# Substitutions in an antibody Fv against GhoS

The target was GhoS, the endoribonuclease antitoxin of a type V toxin-antitoxin system from Salmonella enterica.

Target sequence: MVHKSIATYVVIFGYSRSLSEVLPMLKVVMSELNFSSVVADQYGIPRELNANTFAVTSTMAVNEIEDLIRIMCLDLPAFELELKIIPVDEYFYEVYR

Starting Fv, numbered sequentially along each chain: VH: QVQLVQSGAEVKKPGSSVKVSCKASGGLYSKLATSWVRQAPGQGLEWMGWISPILGLTNYAQKFQGRVIITADESSNTAYMELNSLKSEDTAVYYCAKGLVRPSWDGSKDLIPLIYIWGQGTMVTVSS VL: DIVLTQTPLSLPVSLGDQASISCRSSQSLLASNGNTYLHWYLQKPGQSPKLLIYKVSNRLSGVPDRFSGSGSGTDFTLKISRVEAEDLGVYFCSQSSSSGTVTFGAGTKLELK

Structure prediction before any mutation:
Amino acid sequence: MVHKSIATYVVIFGYSRSLSEVLPMLKVVMSELNFSSVVADQYGIPRELNANTFAVTSTMAVNEIEDLIRIMCLDLPAFELELKIIPVDEYFYEVYR
Amino acid sequence: QVQLVQSGAEVKKPGSSVKVSCKASGGLYSKLATSWVRQAPGQGLEWMGWISPILGLTNYAQKFQGRVIITADESSNTAYMELNSLKSEDTAVYYCAKGLVRPSWDGSKDLIPLIYIWGQGTMVTVSS
Amino acid sequence: DIVLTQTPLSLPVSLGDQASISCRSSQSLLASNGNTYLHWYLQKPGQSPKLLIYKVSNRLSGVPDRFSGSGSGTDFTLKISRVEAEDLGVYFCSQSSSSGTVTFGAGTKLELK
């Protein structure tokens, strides 16, 4: 029984002293797992996300998405990345309020 | 909820072959490497090999080199493990698992495998 | 090949006890990039293994903080500060080598008395 609908989440990487050093590699990793730099807002309009921000549509829980990202990044030079994962509706509520 | 669903249990005669399938659902895991690990009854875990679609590579444990073939079909999001020339010692539960295998970011030649999400296991019994 | 030796092979406990499981490697697991690719898995009775801790000490989400991993070089330890019934099963250490291989320890069975 599929008991989860597909949901869209926005993943925001926090600024740290190492983010600028790893961001090009991070973009490659996120793209390889089909994270997108573009996501539709609540009006259906495609929005280009900031360089530190990605979107994914998945049936995975937020904690599973976070674990996957941290595992994918296990050999980054600075494994102190901060990240925040929120539903797309919540992300655009903050943007448009 | 990501799931790896493996094909059903099999009973095989010595000298024959078995091919176990592993289908991923949930969308994110299509590009992750698939590892195969077996566990004989009452025994520990034994890594057999992995396939990485991103790298276009396979790697086999030396013990299984020449008898195991690991493949993947990206269109169906399914990986396969075929073990040939079966012996009674090959009686085990065979697990597929998704994880990471990629070159290190520091430009070294190192390939760093990690096993993360496991399938339910497929019992293969080899008896005469 | 890298060999991982786990001790003890069987660890009988009472609920609420602290448990400590050792994993020793035949050679250093410190990679040239400064990382140590030593991981811990739990296989509960009748279940598939599950990753608990990666890179020595990093817990996956949902893993209780009573689990802690430590160690360096060749010597590694998994500790459970207060064993609960859901913690019972077989614990495996595992290494991911620079040659692209994976090895497992033989396992430590955590069981009641």

All structures and binding effects here are model predictions, and experiments might show something different.

## Proline in place of heavy-chain Leu32

The model's read on proline in place of heavy-chain Leu32 was a probable loss in affinity. This CDR-H1 leucine had rested against target Leu68, whereas proline found no steady partner, and neighbouring heavy-chain Leu28 and Tyr29 lost some packing. Proline may have both removed hydrophobic surface and distorted the loop. The starting design remained the parent, the best design so far.

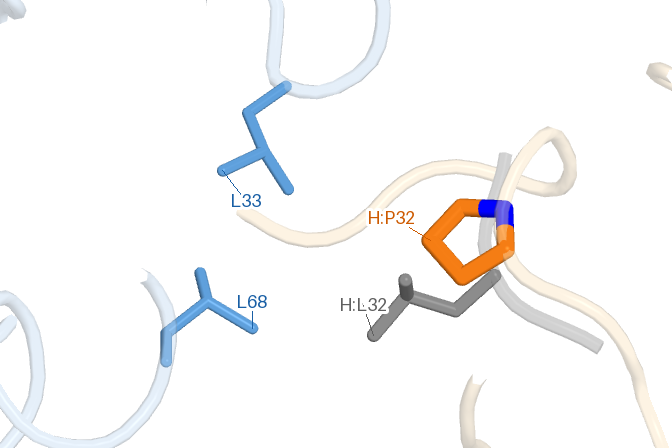
Proline (orange) in place of heavy-chain Leu32 (gray), with target Leu33 and Leu68 (blue). Throughout, dashed lines are the polar contacts of just the one model drawn; some don't hold up in repeat predictions, and the text doesn't count them.

## Alanine in place of heavy-chain Gly26

With alanine in place of heavy-chain Gly26, predicted binding was essentially unaltered. The CDR-H1 glycine had only grazed target Thr59, and alanine made no lasting contact, so little seemed at stake. The parent was kept.

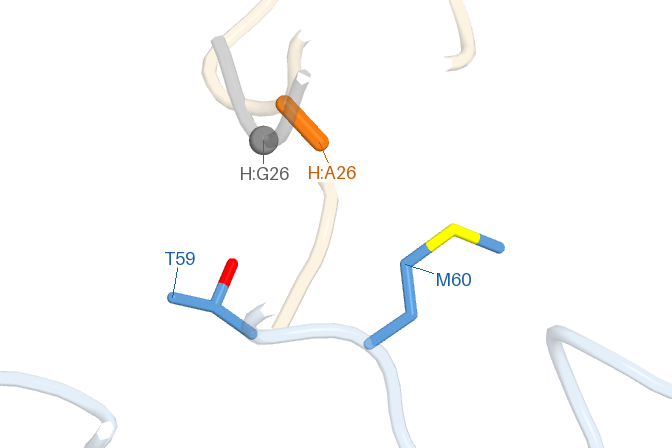
Alanine in place of heavy-chain Gly26, with target Thr59 and Met60.

## Tryptophan in place of light-chain Lys55

Carrying tryptophan in place of light-chain Lys55, the variant was predicted to bind much like the parent. The CDR-L2 lysine had packed against target Leu74 and hydrogen-bonded to its backbone. Tryptophan gave up that bond but covered both Leu74 and Asp75, perhaps an even trade. It was not adopted.

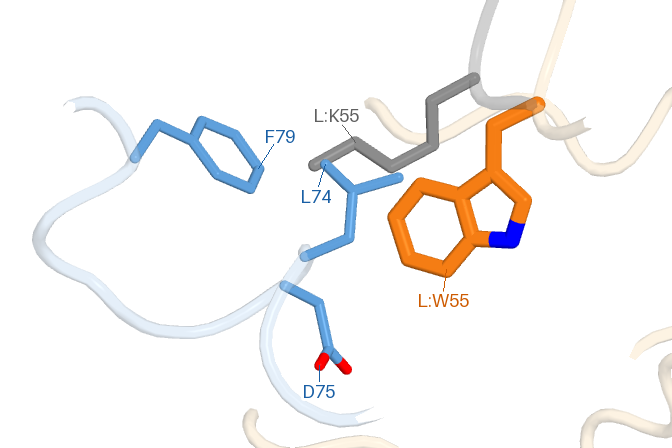
Tryptophan in place of light-chain Lys55, with target Leu74, Asp75 and Phe79.

## Phenylalanine in place of heavy-chain Trp105, valine in place of light-chain Leu60

Given phenylalanine in place of heavy-chain Trp105 and valine in place of light-chain Leu60, the model expected about the same binding. In CDR-H3, phenylalanine preserved tryptophan's contacts with target Met25, Asp75 and Leu76 and added the helical Val28 and Val29. In CDR-L2, leucine had lain against target Asp67 and Ile71, but valine only brushed Asp67. A gain may have cancelled a loss, and neither substitution went forward.

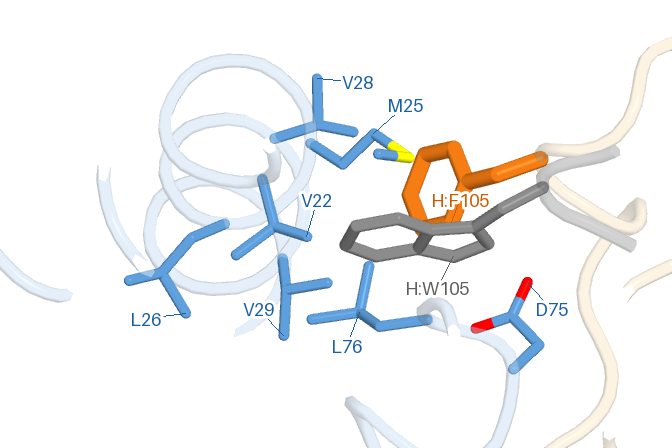
Phenylalanine in place of heavy-chain Trp105, with target Met25, Val28, Val29, Asp75 and Leu76.

## Valine in place of light-chain Leu60

The predicted effect of valine in place of light-chain Leu60 alone was a reduction in binding. The shorter side chain again lost target Ile71 and scarcely reached Asp67, suggesting that contact with this helix mattered and that phenylalanine had compensated in the preceding variant. The parent stood.

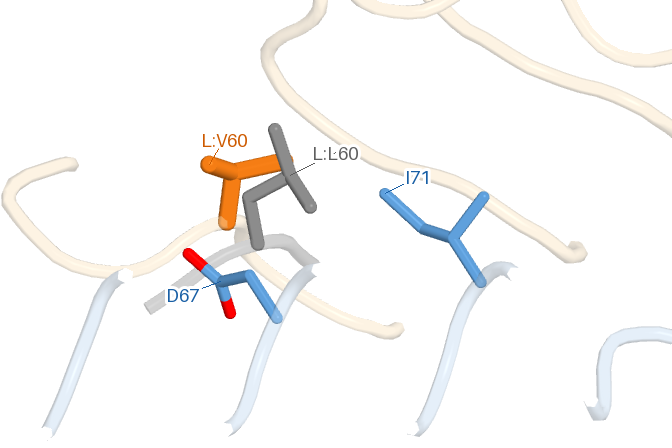
Valine in place of light-chain Leu60, with target Asp67 and Ile71.

## Methionine in place of heavy-chain Leu28, proline in place of heavy-chain Leu32

Methionine in place of heavy-chain Leu28, together with proline in place of heavy-chain Leu32, read as a loss in computed affinity. Leu28 had covered target Phe35, Val56, Met60 and Leu68, none of which methionine held. Proline lost target Leu68 and just skimmed Leu33. Since proline alone had already been unfavorable, methionine could not be blamed. Both were dropped.

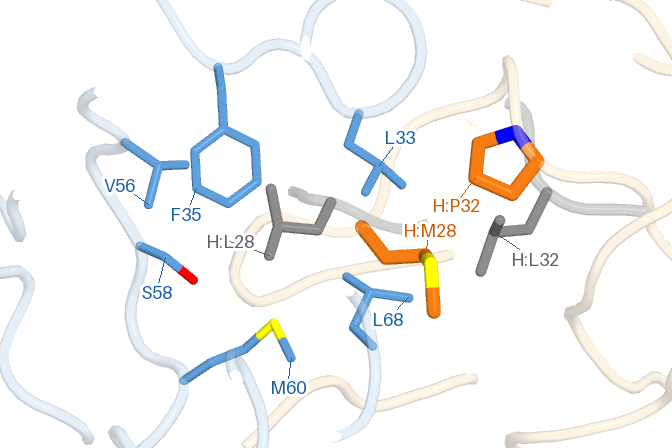
Methionine and proline in place of heavy-chain Leu28 and Leu32, with target Leu33, Phe35, Val56, Met60 and Leu68.

## Lysine in place of heavy-chain Arg102, tyrosine in place of light-chain Leu60

Following the introduction of lysine in place of heavy-chain Arg102 and tyrosine in place of light-chain Leu60, predicted binding fell sharply. The CDR-H3 arginine had formed a salt bridge with target Glu32, and the leucine had met target Asp67 and Ile71. The variant could not be placed reliably on the target and was discarded. Lysine's shorter reach or tyrosine's bulk might have been responsible, but no new contacts were available to tell.

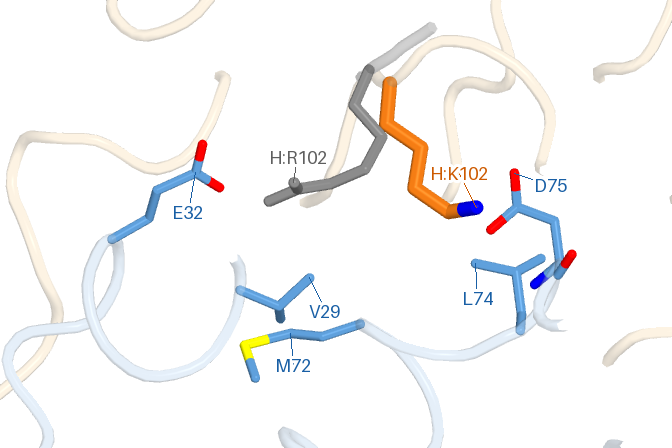
Lysine in place of heavy-chain Arg102, laid onto the parent's pose, with target Glu32, Met72 and Asp75.

## Proline in place of heavy-chain Tyr116

Carrying proline in place of heavy-chain Tyr116, the Fv was modelled as about the parent's equal. The CDR-H3 tyrosine had touched target Leu68 and Ile71, and proline kept only Ile71. The pose shifted, and new hydrogen bonds from heavy-chain Tyr29 to the backbone of target Glu64 and Leu68 may have offset contacts lost elsewhere. The parent was retained.

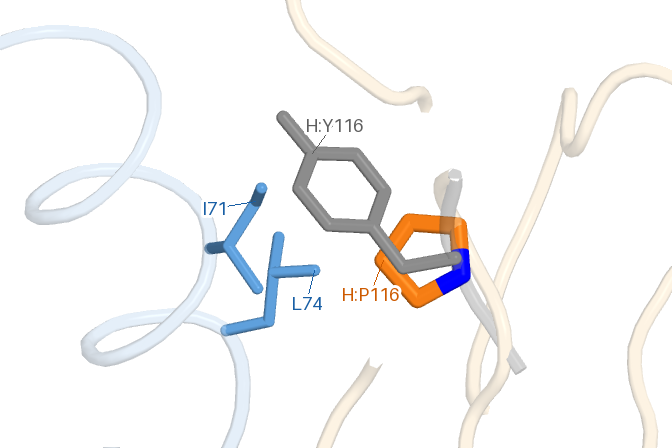
Proline in place of heavy-chain Tyr116, with the parent laid onto the new pose beside target Ile71 and Leu74.

## Phenylalanine in place of heavy-chain Tyr116

Given phenylalanine in place of heavy-chain Tyr116, the model expected no real change in binding. The ring still met target Leu68 and Ile71 and now also Asp67, so tyrosine's hydroxyl appeared dispensable. The substitution was not kept.

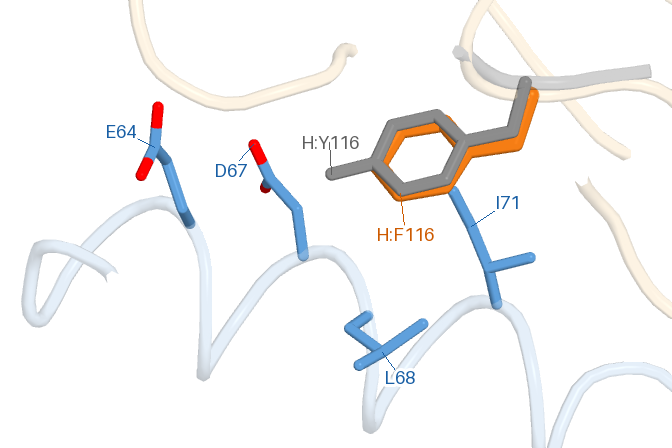
Phenylalanine in place of heavy-chain Tyr116, with target Asp67, Leu68 and Ile71.

## Lysine in place of light-chain Asn35

The computed effect of lysine in place of light-chain Asn35 was neutral. The CDR-L1 asparagine had lightly touched target Leu74 and Asp75, while lysine lay against Asp75 and hydrogen-bonded to the Leu76 backbone. The cost of ordering a flexible side chain may have absorbed any gain. The parent stayed.

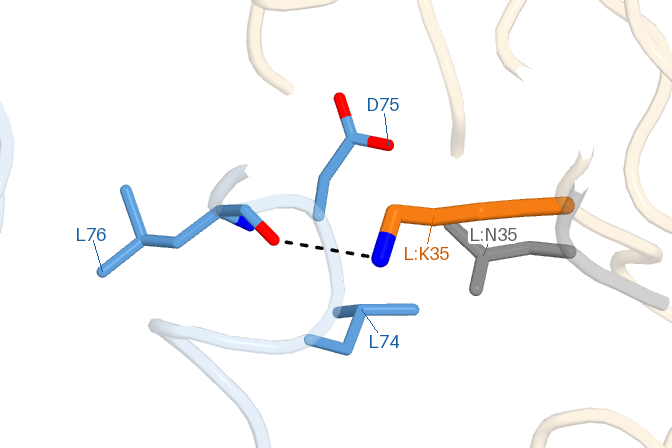
Lysine in place of light-chain Asn35, with target Leu74, Asp75 and Leu76.

## Glycine in place of heavy-chain Leu28

The model's read on glycine in place of heavy-chain Leu28 was probably no real difference, and the parent stood. Yet all of leucine's packing against target Phe35, Val56, Met60 and Leu68 disappeared. The contacts did not explain this tolerance, a reminder that a well-packed residue need not be essential.

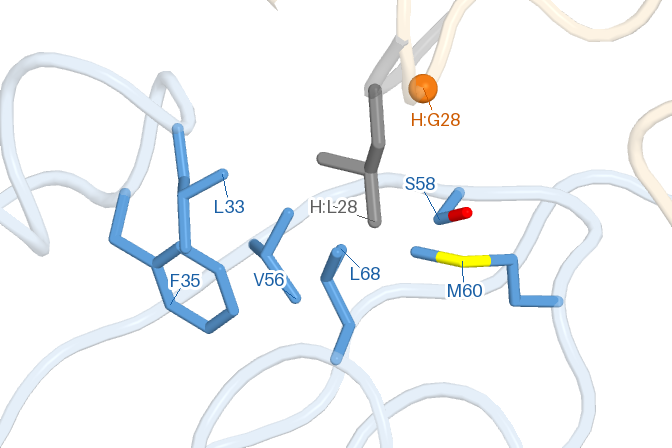
Glycine in place of heavy-chain Leu28, with target Phe35, Val56, Met60 and Leu68.

## Arginine in place of light-chain Asn33

With arginine in place of light-chain Asn33, modelled binding remained about level. This CDR-L1 position exchanged a glancing contact with target Asp75 for one with Pro77, and the new charge formed no salt bridge. The site seemed peripheral, and arginine was not carried forward.

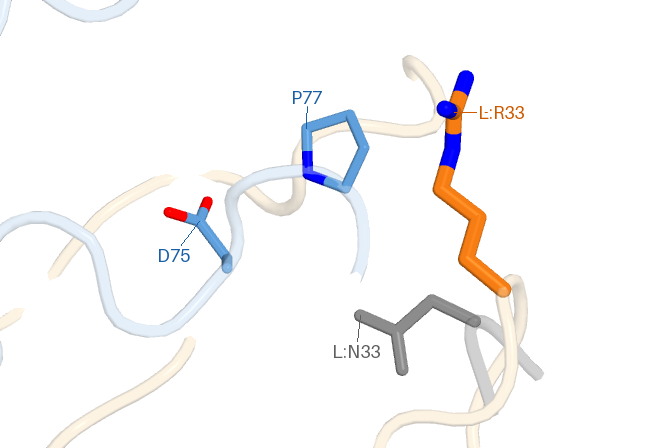
Arginine in place of light-chain Asn33, with target Asp75 and Pro77.

## Aspartate in place of heavy-chain Ser30

Carrying aspartate in place of heavy-chain Ser30, the variant was predicted to be a stronger binder and became the parent. The CDR-H1 serine had hardly reached target Asn34, and aspartate had no steady target partner. Direct contacts therefore offered no explanation, although an effect on loop shape or local charge was possible.

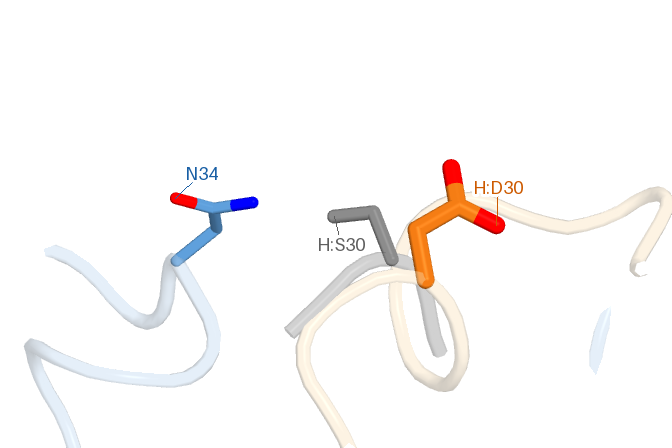
Aspartate in place of heavy-chain Ser30, with target Asn34.

## Methionine in place of heavy-chain Lys31, tryptophan in place of light-chain Lys55

Given methionine in place of heavy-chain Lys31 and tryptophan in place of light-chain Lys55, the model expected greatly diminished binding relative to the new parent. Lys31, in CDR-H1, had skirted target Glu32, Leu33 and Asn34, and methionine still brushed Glu32 and Asn34. Tryptophan again traded the hydrogen bond to target Leu74 for broader packing.

Tryptophan had been neutral in the earlier parent, so losing a positive charge near target Glu32 was a plausible cause, but methionine was never tested alone. Neither was kept.

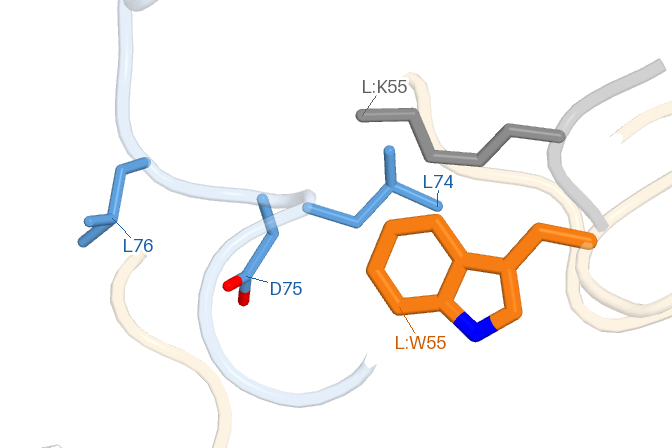
Tryptophan in place of light-chain Lys55, with target Leu74, Asp75 and Leu76.

## Proline in place of heavy-chain Ile115

Judged against the parent, the predicted effect of proline in place of heavy-chain Ile115 was neutral. Neither residue engaged the target steadily from this CDR-H3 position. Target Ile71 lost heavy-chain Leu100 as a partner and gained light-chain Leu60, possibly a balanced exchange. The parent was unchanged.

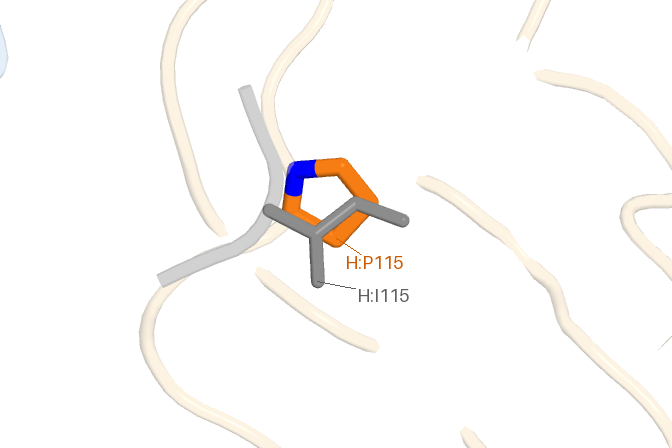
Proline in place of heavy-chain Ile115, with no target residue near enough to show.

## Leucine in place of heavy-chain Ile54, valine in place of heavy-chain Pro113

Leucine in place of heavy-chain Ile54, together with valine in place of heavy-chain Pro113, read as a gain in predicted affinity, and both were kept. In CDR-H2, leucine lay against target Glu32 as isoleucine had. In CDR-H3, neither proline nor valine made steady contact, but adjacent heavy-chain Ile112 gained packing against target Asp75, while heavy-chain Arg102 lost target Val29. Removing proline may have let the loop settle differently, though neither substitution could be credited separately.

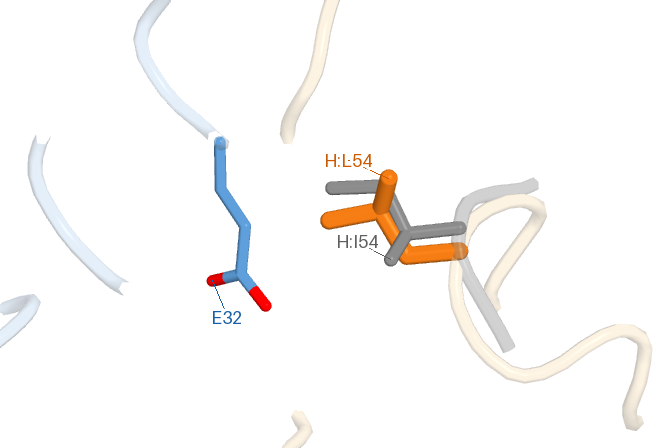
Leucine in place of heavy-chain Ile54, with target Glu32.

## The final design and what GhoS wanted from a binder

The best design carried aspartate in place of Ser30, leucine in place of Ile54 and valine in place of Pro113, all on the heavy chain. It was predicted to bind far better than the starting Fv, with moderate confidence in the modelled interface.

Final sequence: VH: QVQLVQSGAEVKKPGSSVKVSCKASGGLYDKLATSWVRQAPGQGLEWMGWISPLLGLTNYAQKFQGRVIITADESSNTAYMELNSLKSEDTAVYYCAKGLVRPSWDGSKDLIVLIYIWGQGTMVTVSS VL: DIVLTQTPLSLPVSLGDQASISCRSSQSLLASNGNTYLHWYLQKPGQSPKLLIYKVSNRLSGVPDRFSGSGSGTDFTLKISRVEAEDLGVYFCSQSSSSGTVTFGAGTKLELK

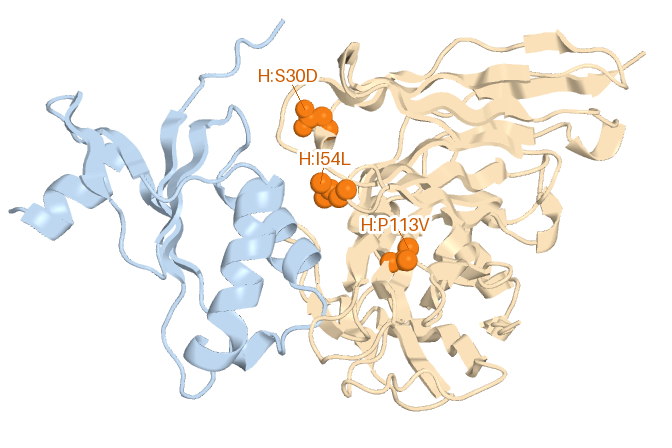
The final complex, with the target pale blue, the binder pale orange and the substituted side chains as orange spheres.

The predictions favored hydrophobic coverage of the target from Leu68 to Leu74, supplied by heavy-chain Tyr29, Leu32, Leu100, Ile112 and Leu114 and light-chain Tyr37 and Tyr54. An aromatic ring at heavy-chain position 105 suited the helix bearing target Met25. Polar contacts bordered this surface: light-chain Ser61 hydrogen-bonded to target Asn63 and Asp67, and light-chain Lys55 to the target Leu74 backbone. Heavy-chain Arg102 supplied a positive charge, paired initially with target Glu32 and finally with Asp75.

The predictions disfavored proline at heavy-chain position 32 and, on its own, valine at light-chain position 60, preferring leucine at both. The largest losses came from paired substitutions that included replacing heavy-chain Arg102 or Lys31, which argued for caution with both pairs without isolating a cause. Heavy-chain positions 28 and 116 were more tolerant than their contacts implied. Overall, the model favored preserving the hydrophobic core and its polar border, with aspartate at heavy-chain position 30 and the leucine and valine pair at heavy-chain positions 54 and 113, although none of these added a direct contact of its own.